# Shaping a nanobody against a Bacteroidales acylphosphatase

The target is an acylphosphatase from Bacteroidales.

Target sequence: MKSVAITVKGRVQGVGYRFFILRHAKELGVKGFVKNLTNGDVYIEATGTPEQIDTLVKHCWSGPISSIVKEVIVEDSPNAHSSLFAIIS

Starting nanobody, numbered sequentially along the chain: EVQLVESGGGVVQPGGSLRLSCAASGFTFRYNRMYWYRQAAGIERELIATINPFSRTFYVDSVKGRFTISRDNSENTMYLQMNSLRAEDTGLYYCARSAAGPDGDLYWGQGTLVTVSS

Co-folded model of the target and the binder:
């Protein structure tokens, strides 16, 4: 199992990005959350197998059709998650 | 901690070639976009090439067709193959990675010097 913190920059709020990530994270079985940040970024914490995290990161770069993803920054996280993936505020 | 170590710089004649390497540690290299920047004397650092985790690349016009960025995720290493070098390519070459934060800051290596002179 691996835990990561992901920051997504671009036109990523108000375009269905968090719901897009939620859907894919649930399909993968990844635990954690996604939220909007006040600076316009989307922030994700995720726990899963390396393979699950690899796939989630690929989705982060894709985003939904209405989004423009300029940057995805992935860092190791000490925070392990066991709860079902959720959008939080 | 994030560490980026450039190597491969040197002195070369116009028209020559050099290959730069950037060894990365302290983070999961395969997840992150990587950058090459350069800095000539008296000028701000400028982006020259970038490569995302899936090996999709971007080059500024001044190096397009002459430079090739690549990565080996199994070796945590990024490369810059520089061909057809010109005097204006002289400078300090840095690899970089974005830091998480509102300002778009970067983690930088120490740089490797490339000198193109006749």
């Amino acid at each position: 199992m691996k835990s990561v913190a992901i920051t997504v920059k671009g036109r990523v709020q108000g375009v269905g990005y968090r719901f897009f990530i939620l859907r894919h994270a649930k399909e993968l079985g990844v635990k954690g959350f996604v939220k909007n940040l006040t600076n316009g970024d989307v922030y994700i914490e995720a726990t899963g197998t390396p393979e699950q995290i690899d796939t989630l990161v690929k989705h982060c770069w894709s985003g939904p059709i209405s989004s423009i993803v300029k940057e995805v920054i992935v860092e190791d996280s000490p925070n392990a998650h066991s709860s079902l993936f959720a959008i939080i505020s | 901690e994030v560490q980026l170590v450039e190597s491969g710089g040197g002195v070369v004649q116009p028209g020559g070639s050099l290959r730069l390497s950037c060894a990365a540690s302290g983070f999961t290299f395969r997840y992150n976009r990587m950058y090459w920047y350069r800095q000539a004397a008296g000028i701000e650092r400028e982006l020259i090439a970038t490569i995302n985790p899936f090996s999709r690349t971007f080059y500024v016009d001044s190096v397009k067709g002459r430079f090739t960025i690549s990565r080996d995720n199994s070796e945590n290493t990024m490369y810059l193959q520089m061909n057809s070098l010109r005097a204006e390519d002289t400078g300090l070459y840095y690899c970089a990675r974005s830091a998480a934060g509102p300002d778009g800051d970067l983690y930088w290596g120490q740089g490797t010097l490339v000198t193109v002179s006749s």

Every structure and every change in binding described here is computed, not measured.

## The surface around target W61, E71 and V74

What happens when the starting binder takes R33->A + S98->P? Predicted binding is stronger, and this design becomes the running best. Binder A33 still touches target W61 but gives up arginine's salt bridge to target E71. Binder P98 loses serine's hydrogen bond to E71 while staying against target E71 and I73. Elsewhere, binder R30 no longer sits close to the like-charged target K2. Compact, nonpolar side chains may suit this patch, and proline may steady CDR3, but neither substitution is tested alone.

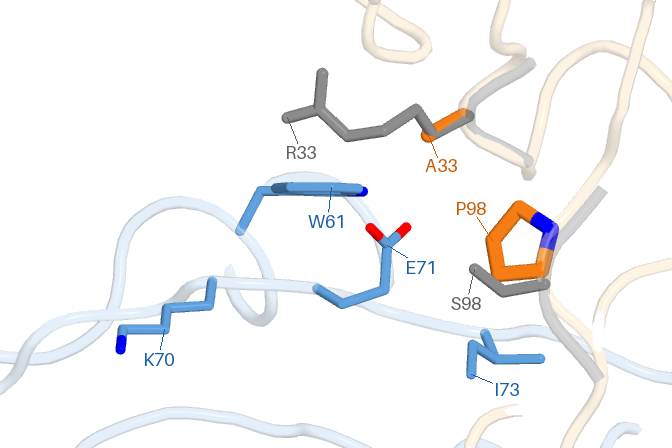
S98->P and R33->A beside target W61, K70, E71 and I73, with old side chains gray, new ones orange and target residues blue. Only one of the repeated predictions is pictured each time, with dashes for its possible hydrogen bonds; the text follows the consensus of the predictions, so the two can differ.

How does adding charges with N52->D + P98->K turn out? The variant ranks lower than the running best. Binder K98 keeps the packing on target E71 and I73 and adds a salt bridge to E71, while binder D52 lies against target W61 as asparagine does. The contacts alone do not explain the drop, though stripping water from the new charges may cost more than the bridge returns.

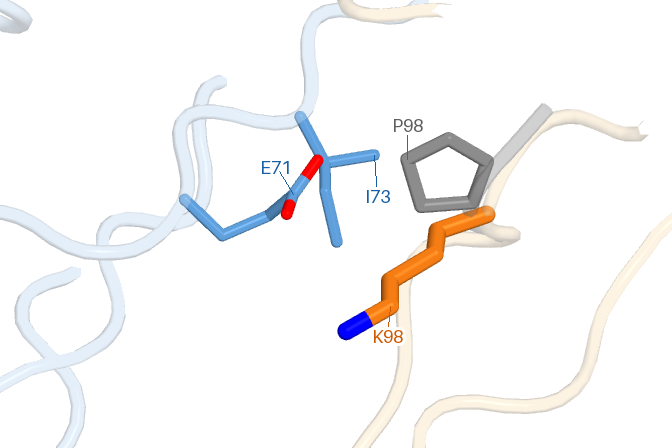
P98->K beside target E71 and I73.

And if the pair is N32->T + N52->D? Computed binding goes down. Binder N32 hydrogen-bonds to the backbone of target V74, whereas threonine finds no lasting contact, and binder T28 loses its hydrogen bond to target D76. Binder D52 again rests on target W61. Aspartate may be a poor neighbour for that ring, but its effect is not isolated in either trial.

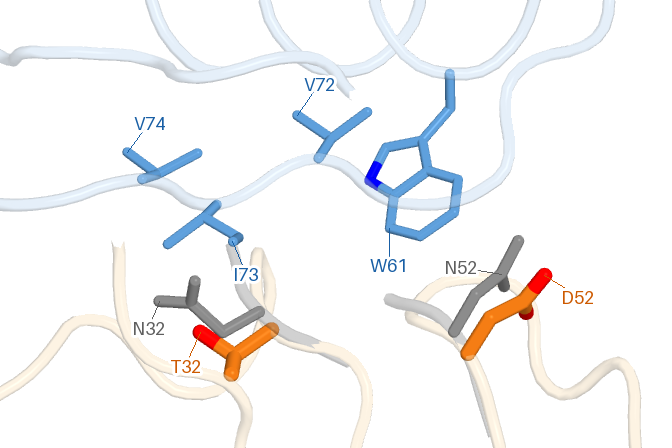
N32->T and N52->D with target W61, V72, I73 and V74.

What do the hydrophobic substitutions N32->F + D105->L do? The design ranks higher and becomes the running best. Binder F32 trades the hydrogen bond to the target's V74 backbone for packing on I73 and V74, nonpolar strand residues that plausibly suit a phenyl ring. Binder Y31 gains a backbone hydrogen bond to target W61 and leaves target K2 and I53, and the bond from binder T28 to target D76 disappears. Binder position 105 has no steady contact before or after, so the contacts point to F32, although L105 could contribute indirectly.

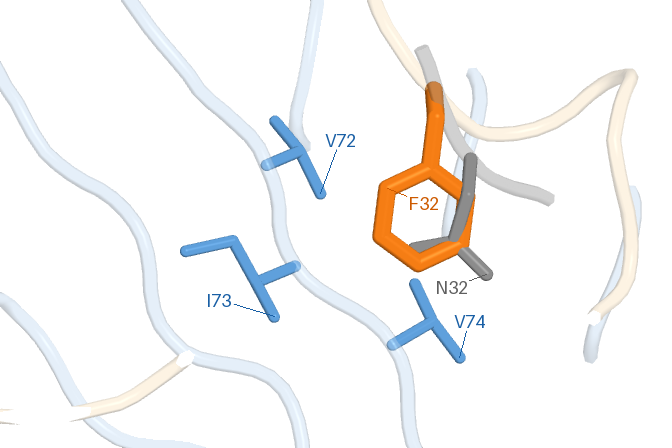
N32->F beside target V72, I73 and V74.

## CDR1 between the target's helix and strand

Suppose all three loops change at once, with Y31->I + P53->L + P98->H? Predicted binding is far weaker, and the variant cannot be placed reliably on the target. In the running best, binder Y31 hydrogen-bonds to target D54 and lies across D54, V57 and V74, while binder P53 meets target W61 and binder P98 meets target E71 and I73. Removing the tyrosine and both prolines may disturb packing and loop shape together.

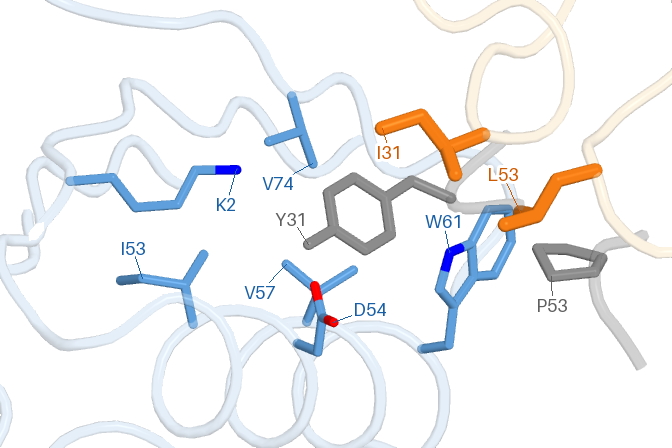
Y31->I and P53->L with target D54, V57, W61 and V74.

What comes of enlarging two side chains through F32->W + G101->A? Computed binding falls sharply, leaving no trustworthy pose to inspect. Tryptophan may be too large for the place binder F32 occupies on target I73 and V74. Binder G101 makes a backbone hydrogen bond to target K9, possibly from a conformation that alanine adopts less easily. Either could be responsible.

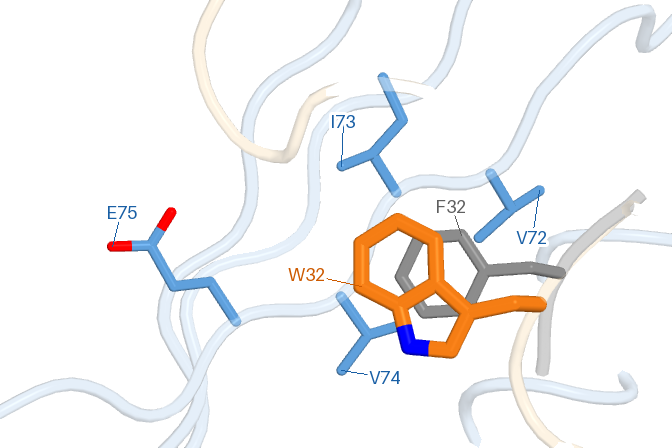
F32->W beside target V72, I73, V74 and E75.

Where does F32->N + L106->F leave the design? It ranks lower. Binder N32 recovers its hydrogen bond to the target's V74 backbone and touches that residue, but the packing on target I73 is gone. Binder T28 and Y31 revert to their earlier contacts, and position 106 has no stable partner with either side chain. This partial reversal supports the inference that covering the strand is worth more than hydrogen-bonding to it.

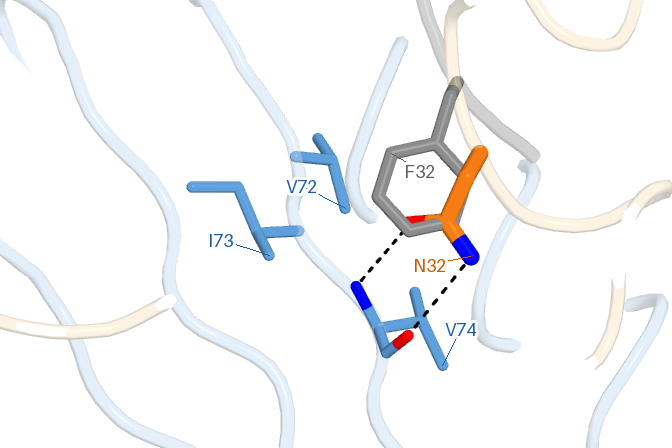
F32->N beside target V72, I73 and V74.

What if the neighbouring rings change together, as Y31->T + F32->N? Predicted binding is much weaker. Binder T31 reaches only target V74, losing tyrosine's contacts with D54, V57 and W61, and binder N32 again swaps packing for a bond to the V74 backbone. The fall is steeper than in the previous trial, which shares F32->N, suggesting that tyrosine's reach from strand to helix matters in itself.

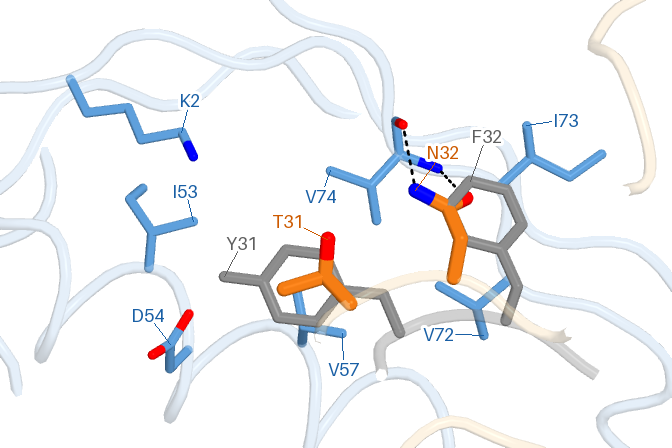
Y31->T and F32->N with target D54, V57, I73 and V74.

How does the binder fare with serines, F32->S + P53->S? It ranks far below the running best, and its position on the target becomes uncertain. Binder F32 and P53 cover target I73, V74 and W61 between them. Small, polar serines probably replace little of that hydrophobic surface, though the damage cannot be divided between the sites.

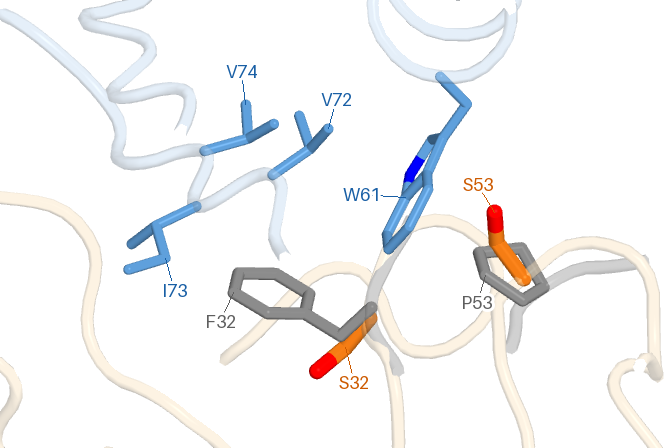
F32->S and P53->S, laid onto the earlier design's pose, with target W61, I73 and V74.

## CDR3 along target E71, I73 and E75

What follows from F32->T + P98->Y + A100->P? Computed binding goes down a long way. Binder Y98 still lies on target E71 and I73, and binder P100 packs against target E75, where alanine only grazes target T7 and I73. However, binder T32 holds no steady contact, and binder R97 loses its salt bridge to E75. The new packing seems unable to offset those losses.

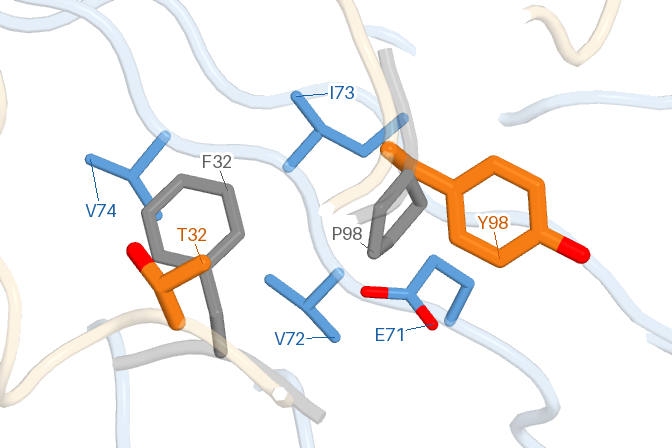
P98->Y and F32->T with target E71, V72, I73 and V74.

Which way does R30->Y + P98->G + G101->Q move the design? It ranks much lower, with no dependable model of the complex. The substitutions remove the charge that pairs binder R30 with target D54, the proline resting on target E71 and I73, and the glycine whose backbone bonds to target K9. Glycine and proline strongly influence backbone shape, so a rearranged CDR3 is one possible cause.

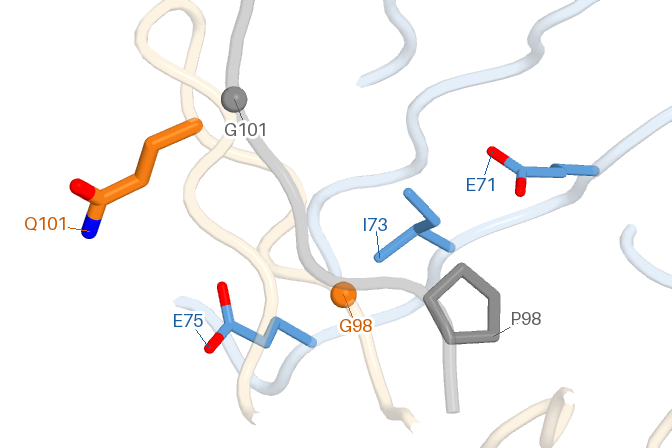
P98->G and G101->Q with target E71, I73 and E75.

What about R97->K + G101->N, which leaves the net charge unchanged? Predicted binding is far weaker, and the new contacts are too uncertain to read. Lysine is shorter than arginine and lacks its broad guanidinium group, so it may not reproduce binder R97's salt bridge to target E75. Equally, the loop may need glycine at binder position 101, next to target K9.

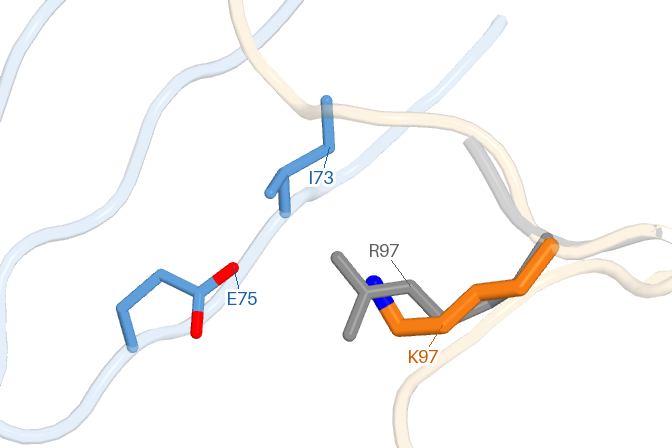
R97->K, laid onto the earlier design's pose, beside target I73 and E75.

How does F32->N + A33->L + P98->R compare with the running best? Computed binding drops steeply. Binder R98 forms a salt bridge with target E71, L33 reaches target E71 as well as W61, and A100 gains packing and a backbone hydrogen bond at target E75. Against that, the F32 packing goes, as do the backbone bonds from binder Y31 to target W61 and binder G101 to target K9. As with lysine at 98, a new bridge to E71 is no guarantee of a better prediction.

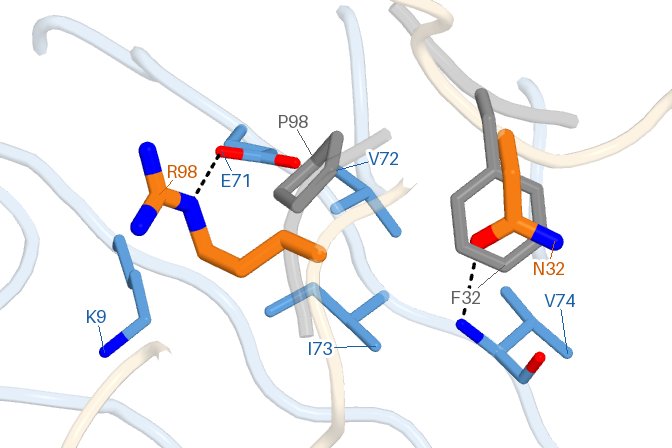
P98->R and F32->N with target K9, E71, I73 and V74.

## The helix around target D54

What happens when R30->H + P53->R removes an arginine from CDR1 and puts one in CDR2? The variant ranks far lower, and no reliable pose emerges. In the running best, binder R30 pairs with target D54 and binder P53 sits against the ring of target W61. Histidine, mostly uncharged, is unlikely to keep that salt bridge. A long, positive side chain at 53 may fit poorly where the compact proline lies, especially with target K58 nearby, but this trial cannot separate the two effects.

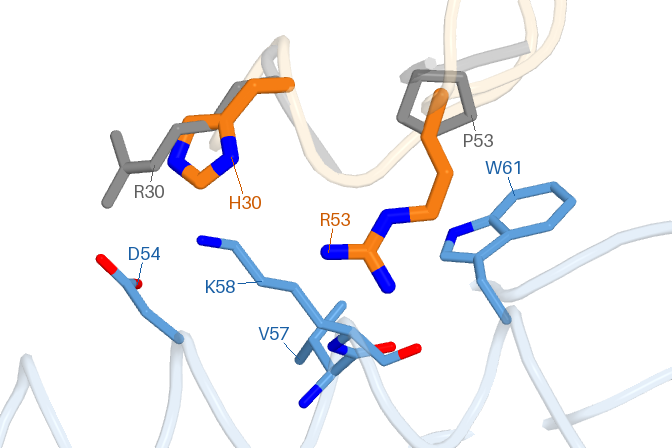
P53->R and R30->H, laid onto the earlier design's pose, with target D54, V57, K58 and W61.

What is the effect of R30->S + S55->G + L106->F? Computed binding goes up, and all three substitutions pass into the running best. Binder S30 gives up arginine's salt bridge to target D54, positions 55 and 106 make no steady contact before or after, and binder G101 loses its backbone bond to target K9. These contacts do not account for the gain. An effect on loop conformation is conceivable, but no single substitution can be credited. The bridge to D54 does appear dispensable, which makes P53->R the likelier cause of the previous trial's fall.

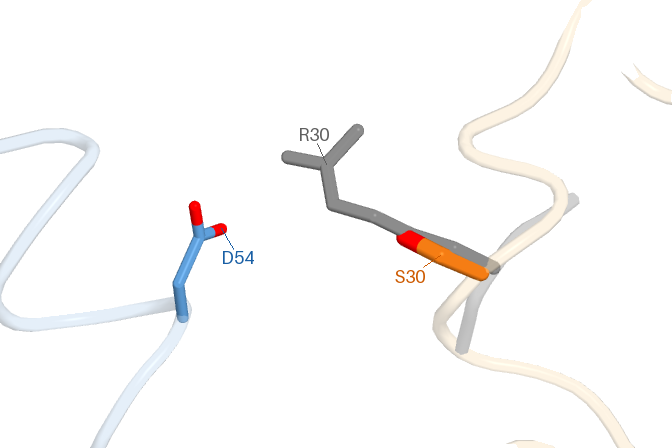
R30->S beside target D54.

How does the design respond to Y31->R + F32->W + Y35->F, all in CDR1? Predicted binding is much weaker, and the binder's placement is left in doubt. Arginine replaces the ring that binder Y31 lays across target D54, V57 and V74, and tryptophan again adds bulk over target I73 and V74. Phenylalanine at binder position 35 lacks the hydroxyl with which tyrosine hydrogen-bonds to target E71. Any of the three could contribute.

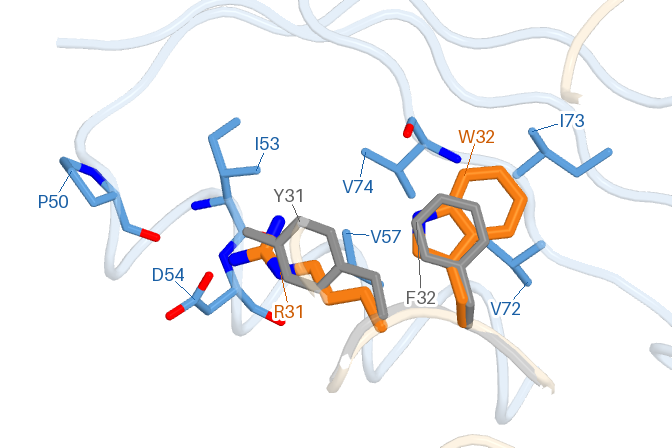
Y31->R and F32->W, laid onto the earlier design's pose, with target D54, V57, I73 and V74.

What does Y31->L + P98->H bring? Computed binding goes down sharply, with no pose firm enough to show the new contacts. Leucine is hydrophobic, but it has neither the flat ring of binder Y31 nor a hydroxyl to offer target D54. Histidine at binder position 98 removes proline's backbone constraint beside target E71 and I73, so the loss may arise in either loop.

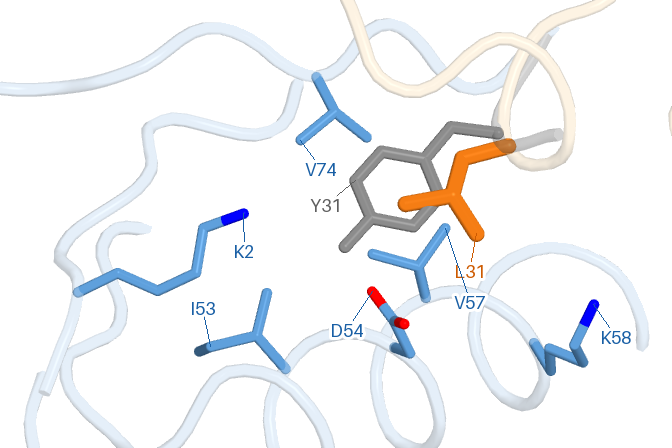
Y31->L beside target D54, V57, K58 and V74.

And when the same leucine has a different partner, in Y31->L + A100->Y? The design again ranks far lower, and the complex cannot be modelled with confidence. Binder A100 rests against target E75 in the running best, where a tyrosine might crowd the loop. Binder P98 is intact this time, so suspicion falls on the shared loss of Y31 and its contacts with the target's helix.

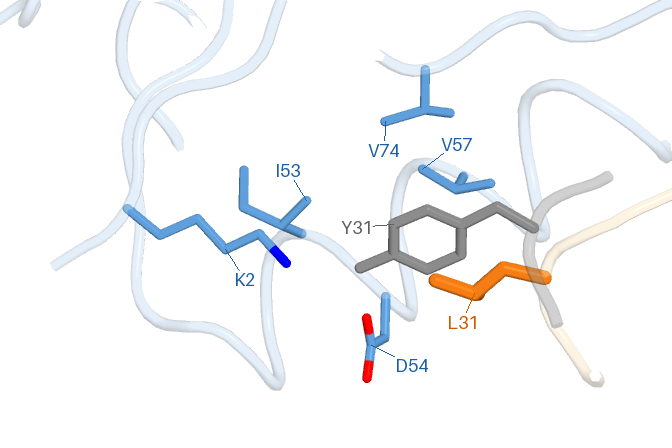
Y31->L beside target I53, D54, V57 and V74.

## The CDR3 tip near target K9

Where does A100->Y + D103->W take the design? Predicted binding is weaker, and the running best stands. Binder Y100 only brushes target T7, I73 and E75, despite its size, whereas alanine packs against E75. Binder W103 escapes aspartate's closeness to the like-charged target D41, but it loses the salt bridge to target K9 and finds no lasting partner. Neither large ring seems to earn back what it replaces. The drop is milder than when A100->Y comes with Y31->L, a further hint that Y31 matters.

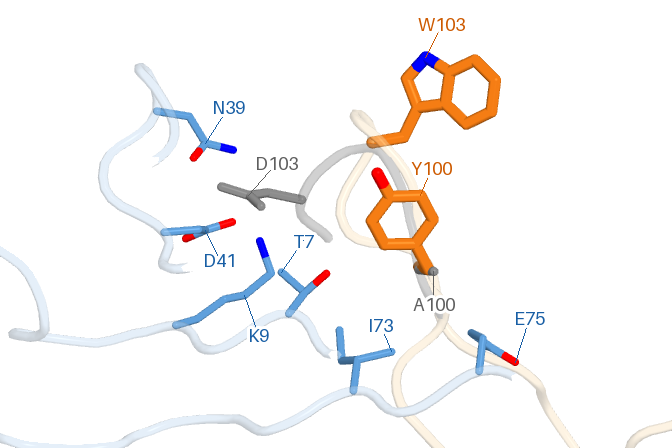
A100->Y and D103->W with target T7, K9, D41, I73 and E75.

## The whole interface

The best design overall carries R30->S + N32->F + R33->A + S55->G + S98->P + D105->L + L106->F. It ranks far higher than the starting nanobody, and its interface is predicted with confidence.

Final nanobody: EVQLVESGGGVVQPGGSLRLSCAASGFTFSYFAMYWYRQAAGIERELIATINPFGRTFYVDSVKGRFTISRDNSENTMYLQMNSLRAEDTGLYYCARPAAGPDGLFYWGQGTLVTVSS

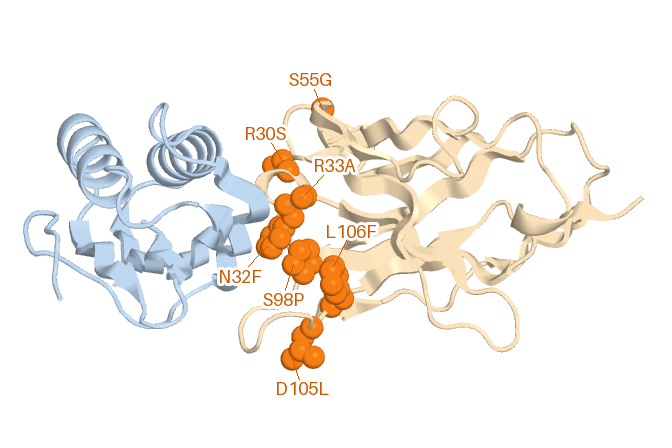
The whole final complex, with the target pale blue, the binder pale orange and the side chains that differ from the start as orange spheres.

What, then, does this target want from a binder? The predictions favor two aromatic rings side by side in CDR1: tyrosine at 31, spanning target D54, V57 and V74 and hydrogen-bonding to D54, and phenylalanine at 32, covering target I73 and V74. They favor compact residues nearby, with binder A33 and P53 joining N52 and F54 around target W61, and binder P98 lying on target E71 and I73. The best design also keeps three polar pairings: binder Y35 with target E71, binder R97 with target E75, and binder D103 with target K9.

Because every trial combines substitutions, what to avoid at any one position remains an inference. The predictions disfavor designs that replace binder Y31, P53 or G101, put a small polar residue or tryptophan at 32, place aspartate at 52, or add large rings at 100 and 103. They also disfavor those that trade P98 for a positive charge facing target E71. On this surface, well-fitted nonpolar packing appears to do more for predicted binding than an extra salt bridge.